Client: The surface my minibinder covers is a set of strands and adjoining loops on a bacterial integron cassette protein, with aromatic side chains lying among polar and charged ones.

The target is: MKSSKPGEATSVSVENITPFGIWLYVKDKEYFLNYKDYPYFKDQTLNAIQNVQLLHGFHLYWPELDVDLEIDNLENPEKYPLKYNKQ

The starting binder, 92 residues long, is: SPHGHIITKEALLQAFQAILDDIEEKGSKAEDVLILRTGLQEAIAKIKEASPDDPAEYKRLGLDFFDNPAVQEAARNTQYGAELQIILDRLQ

How do they meet?

Consultant: The binder's opening loop runs along the target strand carrying Glu30, while its first and fifth helices lie over the target's Phe20, Trp23 and Phe32. Every structure and binding effect here is a computer prediction, not a measurement. We compare each mutant with the baseline, the best design up to that point.

Client: What happens with histidine 5 to alanine, in the binder's opening loop?

Consultant: The modelled interface improves. His5 rests against the target's Tyr25, and Ala5 keeps that contact while also meeting Lys29. The smaller side chain may let the loop settle closer. Ala5 enters the baseline.

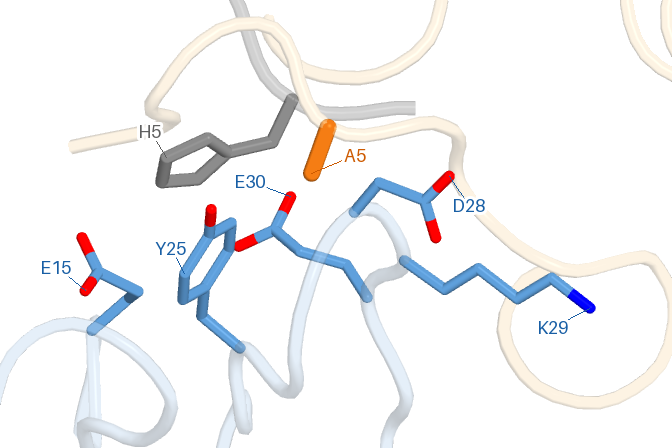
Histidine 5 to alanine, with the old side chain gray, the new one orange and target residues, including Tyr25 and Lys29, blue. Throughout, dashed lines are the polar contacts of just the one model drawn; the text counts only contacts that most of the models share.

Client: And alanine 18 to aspartate in the first helix, with isoleucine 86 to tryptophan in the fifth?

Consultant: This mutant underperforms in silico and is set aside. Asp18 keeps the contact with target Phe20 and hydrogen-bonds to Asn34, but binder Gln14 loses its own bond to Asn34. Trp86 spreads beyond target Trp23 to Glu15 and Asn16, and binder Thr8 loses a hydrogen bond to the target's Glu30 backbone. Either mutation could be responsible.

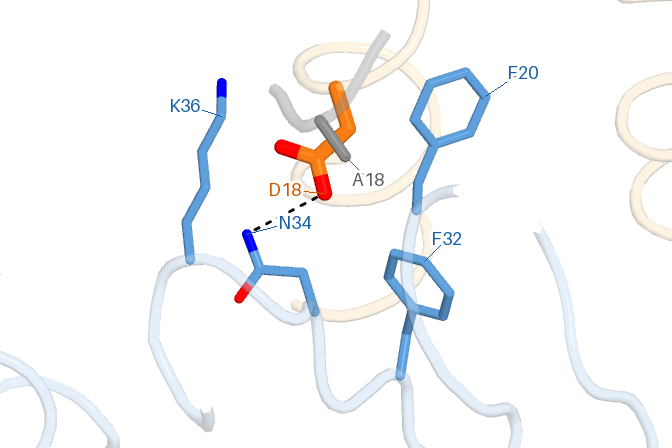
Alanine 18 to aspartate, beside target Phe20, Phe32 and Asn34.

Client: What about glutamine 14 to glutamate, in the first helix?

Consultant: It is expected to reduce affinity. The hydrogen bond to target Asn34 survives, but a negative charge now sits near target Asp37. Repulsion is the likely cost, and the neutral amide stays.

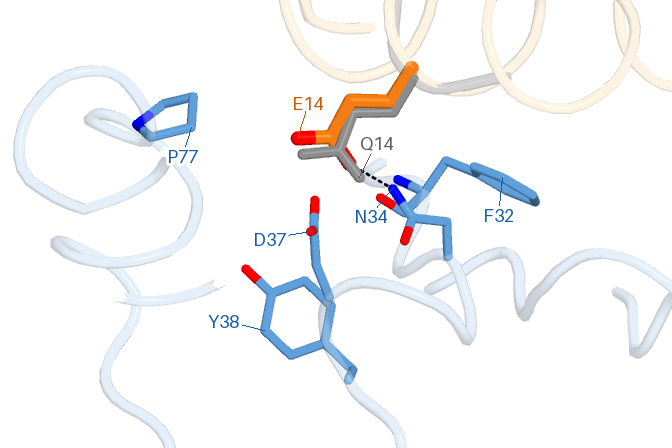
Glutamine 14 to glutamate, with target Asn34 and Asp37.

Client: How about isoleucine 86 to valine and arginine 90 to alanine, both in the fifth helix?

Consultant: The modelled interface deteriorates sharply, so neither is kept. Both smaller residues still touch target Trp23, but alanine cannot replace arginine's hydrogen bond to target Asn16 or its salt bridge to Glu30. That loss plausibly matters, though the shorter Val86 may contribute.

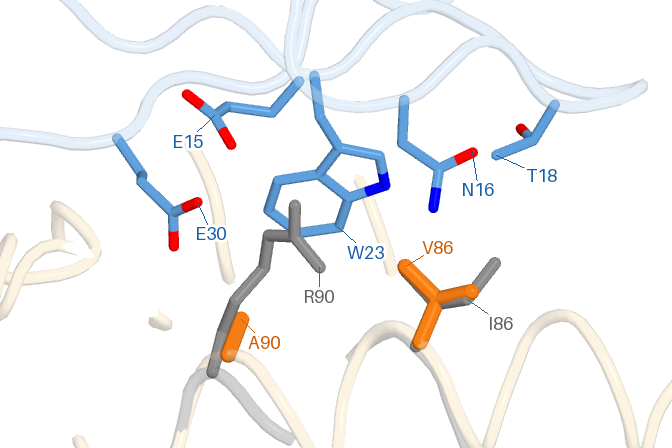
Isoleucine 86 to valine and arginine 90 to alanine, near target Asn16, Trp23 and Glu30.

Client: Suppose proline 2 to alanine, in the opening loop, accompanies isoleucine 86 to tryptophan?

Consultant: That pair underperforms in silico and is dropped. Ala2 reaches target Tyr25, and Trp86 contacts Asn16 as well as Trp23. However, binder Arg90 loses its bond to Asn16 and its contact with Trp23, while binder Glu83 switches its hydrogen bond from target Thr18 to Trp23. Both Trp86 mutants disturb existing bonds, suggesting excess bulk, but neither isolates it.

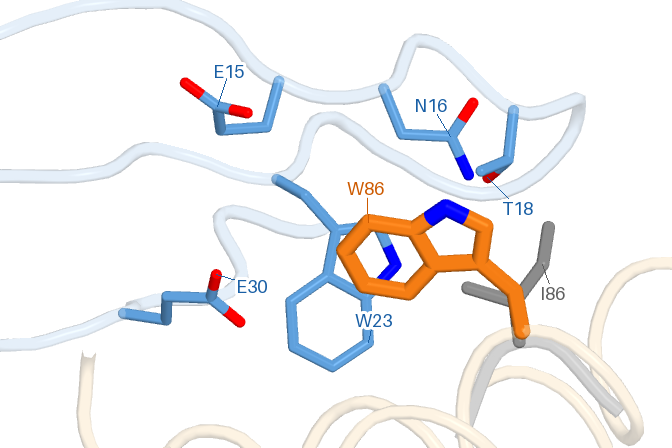
Isoleucine 86 to tryptophan, alongside target Asn16, Thr18 and Trp23.

Client: What of serine 1 to tyrosine, at the chain's tip, with isoleucine 87 to tyrosine in the fifth helix?

Consultant: Together they are expected to reduce affinity greatly, and the baseline stands. Ser1 only grazes the target, and Tyr1 finds no lasting partner. Tyr87 presses on target Trp23, which Ile87 hardly reaches, while binder Arg90 loses its bond to target Asn16. Crowding around Trp23 is a possible cause.

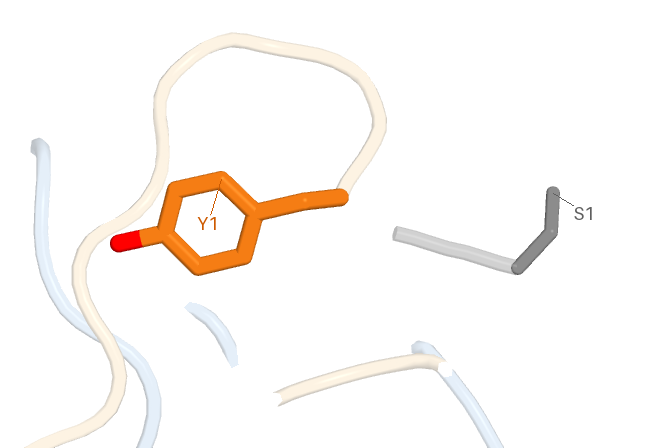
Serine 1 to tyrosine, with the old binder overlaid on the new pose and no target residue near enough to draw.

Client: How does glutamate 83 to leucine fare, in the fifth helix?

Consultant: The modelled interface deteriorates. Leucine still lies against target Thr18 and Phe20, but cannot hydrogen-bond to the threonine. Nonpolar contact apparently does not make up for what glutamate offers, so Glu83 remains.

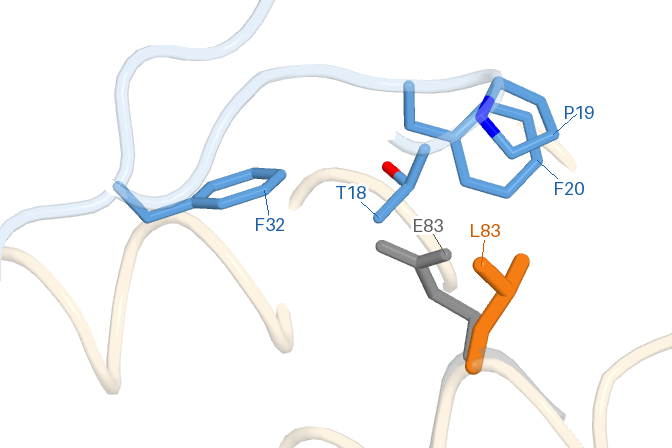
Glutamate 83 to leucine, next to target Thr18, Pro19 and Phe20.

Client: And glutamate 10 to lysine with aspartate 21 to isoleucine, along the first helix?

Consultant: This mutant underperforms badly in silico and is discarded. Lys10 keeps the contact with target Pro77 and removes a like charge near Glu78. Ile21 touches target Lys36 but forfeits the salt bridge, which binder Glu25 takes up. That exchange may be unfavorable, though the contacts do not readily explain so large a drop.

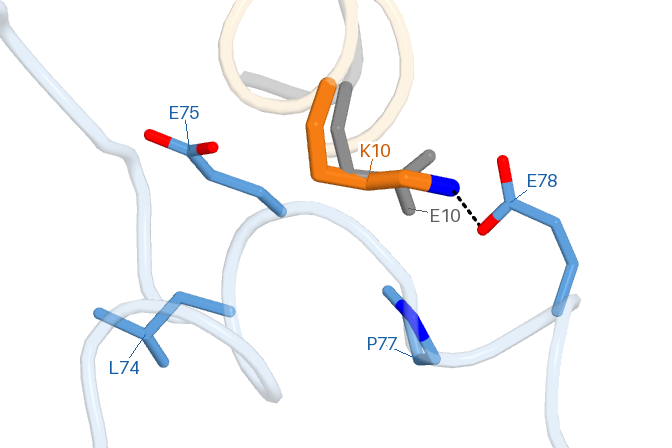
Glutamate 10 to lysine, near target Pro77 and Glu78.

Client: What does isoleucine 7 to leucine do in the opening loop?

Consultant: The modelled interface is essentially unchanged. Both residues sit against target Trp23, and their similar size and nonpolar character probably make them interchangeable. The baseline keeps Ile7.

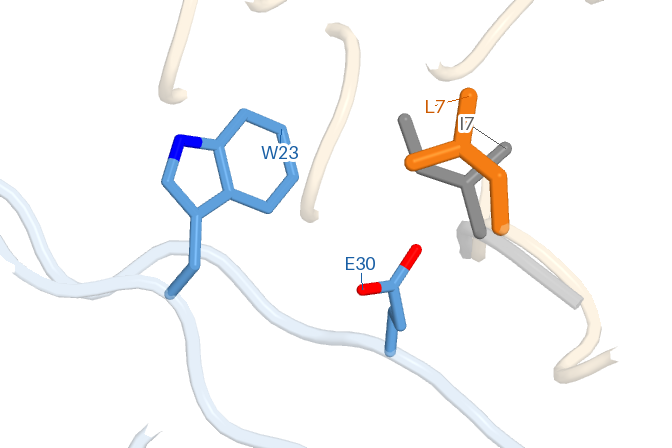
Isoleucine 7 to leucine, with target Trp23 and Glu30.

Client: What about proline 2 to arginine, plus proline 55 to valine in the third helix?

Consultant: The pair outperforms the baseline in silico, and both are carried forward. Arg2, like the proline, only brushes target Glu15 and Glu30, and position 55 has no stable target contact either way. Binder Ala5 gains contact with Glu30, but that also occurs in mutants that underperform. The contacts leave the gain unexplained; attraction to the glutamates or a more regular third helix might contribute.

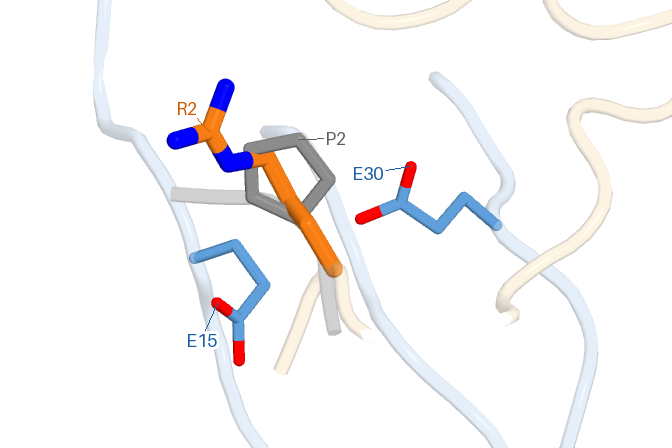
Proline 2 to arginine, with target Glu15 and Glu30.

Client: In the opening loop, what follows from isoleucine 6 to arginine and isoleucine 7 to lysine?

Consultant: A large reduction in affinity is expected, so both isoleucines stay. Arg6 preserves the backbone hydrogen bonds to target Asp28 and Glu30, but Lys7 leaves Trp23 for a salt bridge with Glu30. Binder Thr8 loses its backbone pairing with Glu30 and its contact with Tyr31, and binder Ala11 parts from target Phe32. The new charge pair seems a poor exchange for a well-seated loop.

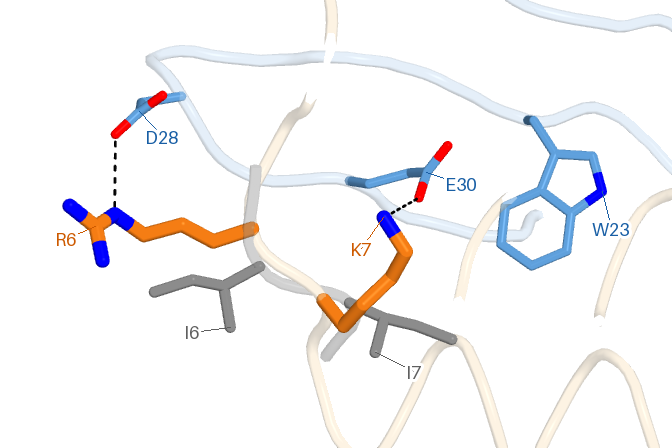
Isoleucine 6 to arginine and isoleucine 7 to lysine, beside target Trp23, Asp28 and Glu30.

Client: And isoleucine 7 to leucine on the present baseline?

Consultant: It again performs about the same in silico and is not adopted. Leucine retains the contact with target Trp23, supporting the idea that either branching pattern fits.

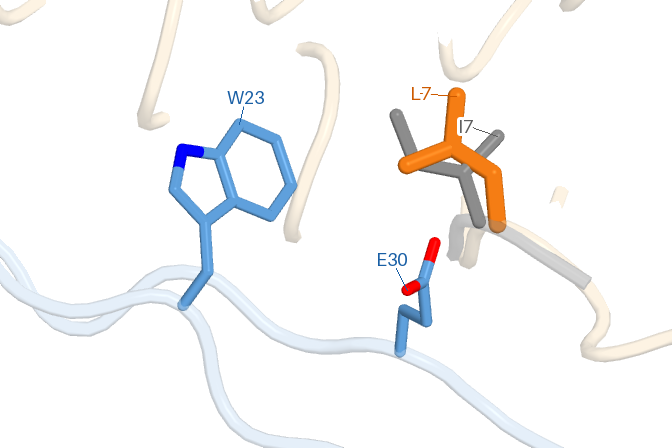
Isoleucine 7 to leucine, near target Trp23 and Glu30.

Client: How about aspartate 21 to serine with glutamate 83 to lysine?

Consultant: Here the modelled interface deteriorates severely, and neither is retained. Ser21 gives up the salt bridge to target Lys36. Lys83 abandons target Thr18, hydrogen bond included, and lies against Pro19 and Phe20, while binder Tyr80 loses Phe20. Both acidic side chains vanish together, so their costs cannot be separated.

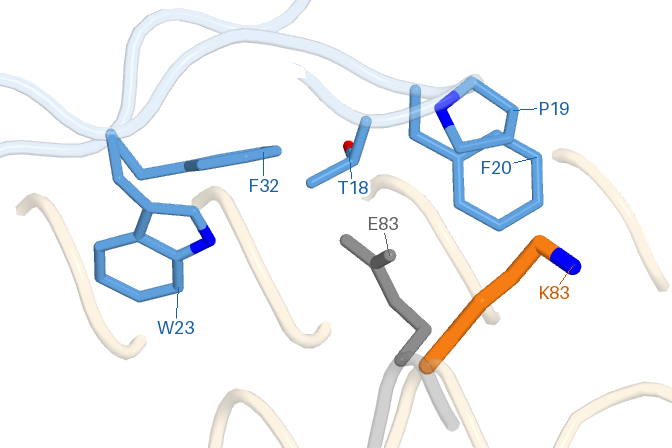
Glutamate 83 to lysine, beside target Thr18, Pro19 and Phe20.

Client: What comes of glutamate 10 to glutamine with glutamate 83 to aspartate?

Consultant: Predicted affinity hardly moves, so the baseline holds. Gln10 trades target Pro77 for Tyr31 and a hydrogen bond to the Phe32 backbone. The shorter Asp83 keeps target Phe20 but loses Thr18. Binder Gln14, Ile19 and Ile87 pick up contacts with the target's aromatic rings, so gains and losses may cancel.

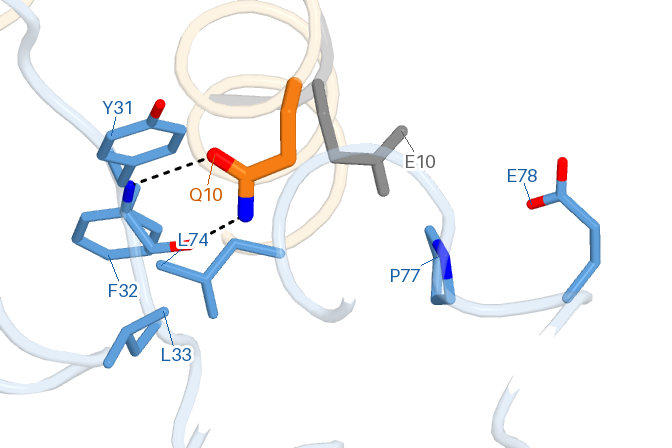
Glutamate 10 to glutamine, with target Tyr31, Phe32 and Pro77.

Client: And alanine 11 to histidine with alanine 18 to proline, both in the first helix?

Consultant: In silico, this mutant underperforms by a wide margin and is rejected. Ala11 fits against target Tyr31 and Phe32; His11 keeps Tyr31 and bonds to the backbones of Phe32 and Leu74. Pro18 touches target Asn34 as well as Phe20. Yet binder Thr8 loses its hydrogen bonds to target Glu30 and its contact with Lys29. Histidine may push the loop away, and proline may distort the helix.

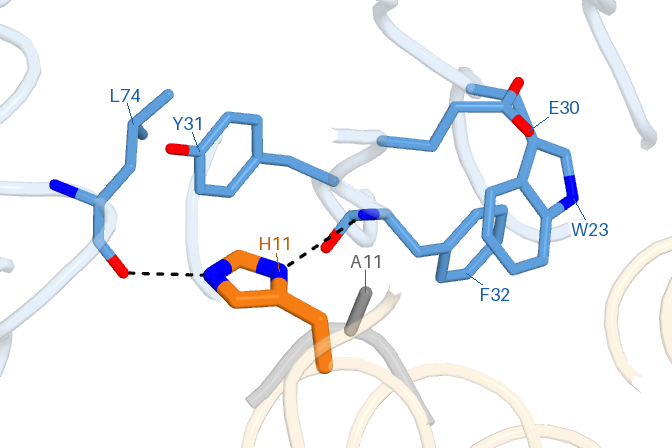
Alanine 11 to histidine, among target Tyr31, Phe32 and Leu74.

Client: What happens with glutamate 10 to alanine and alanine 18 to valine?

Consultant: The modelled interface improves, and both join the baseline. Where Ala18 meets only target Phe20, Val18 also reaches Phe32 and Asn34. Ala10 largely withdraws from target Pro77 and removes a negative charge from an acidic neighborhood. Binder Ala11 gains target Trp23, while binder Tyr80 loses Phe20. Fuller coverage of the rings and reduced repulsion are both plausible reasons.

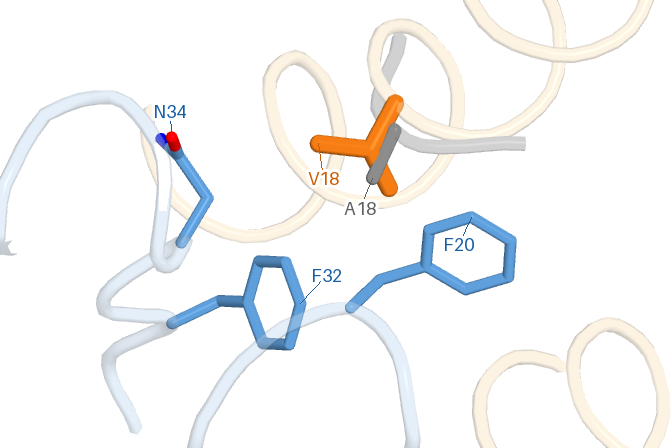
Alanine 18 to valine, with target Phe20, Phe32 and Asn34.

Client: Which design is best overall?

Consultant: The baseline we have just reached: SRHGAIITKAALLQAFQVILDDIEEKGSKAEDVLILRTGLQEAIAKIKEASPDDVAEYKRLGLDFFDNPAVQEAARNTQYGAELQIILDRLQ

It combines proline 2 to arginine, histidine 5 to alanine, glutamate 10 to alanine, alanine 18 to valine and proline 55 to valine. It far outperforms the start in silico, with a confidently predicted interface. In this model Arg2 engages more fully, forming a salt bridge with target Glu15, touching Tyr25, and hydrogen-bonding to Ser13 and the Ala9 backbone.

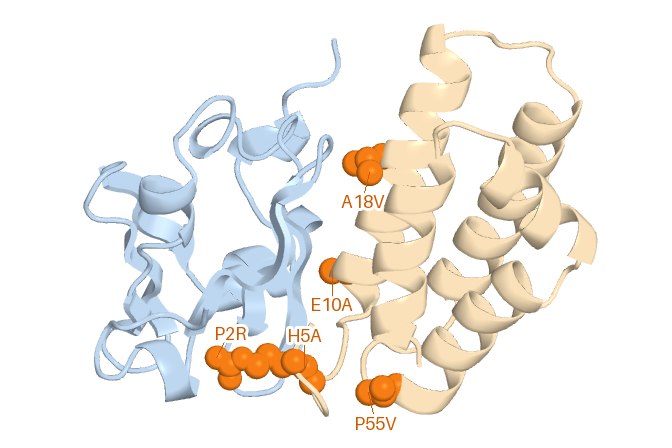
The final complex, with the target pale blue, the binder pale orange and the side chains that differ from the start as orange spheres.

Client: So what does this target want from a binder?

Consultant: The predictions favor modest nonpolar side chains over its aromatic patch: isoleucine or leucine at binder position 7 and isoleucine at 86 against target Trp23, alanines at 11 and 15 against Trp23 and Phe32, and valine at 18 against Phe20 and Phe32. They also favor a small residue at 5, in a loop whose Ile6 and Thr8 pair with the target's backbone around Glu30.

Around that patch, the favored polar partners are binder Arg90 for target Asn16 and Glu30, binder Glu83 for Thr18, and neutral binder Gln14 for Asn34. Arginine at 2 and alanine at 10 appear to suit the acidic margins.

The predictions argue against glutamate at 14 and leucine at 83. On the less certain evidence of paired mutations, they also discourage large aromatics at 86 or 87, positive charges at 6 and 7, histidine at 11, aspartate or proline at 18, and removing Asp21 or Arg90. In these models, a new hydrogen bond or salt bridge tends not to pay when it displaces the loop's existing bonds.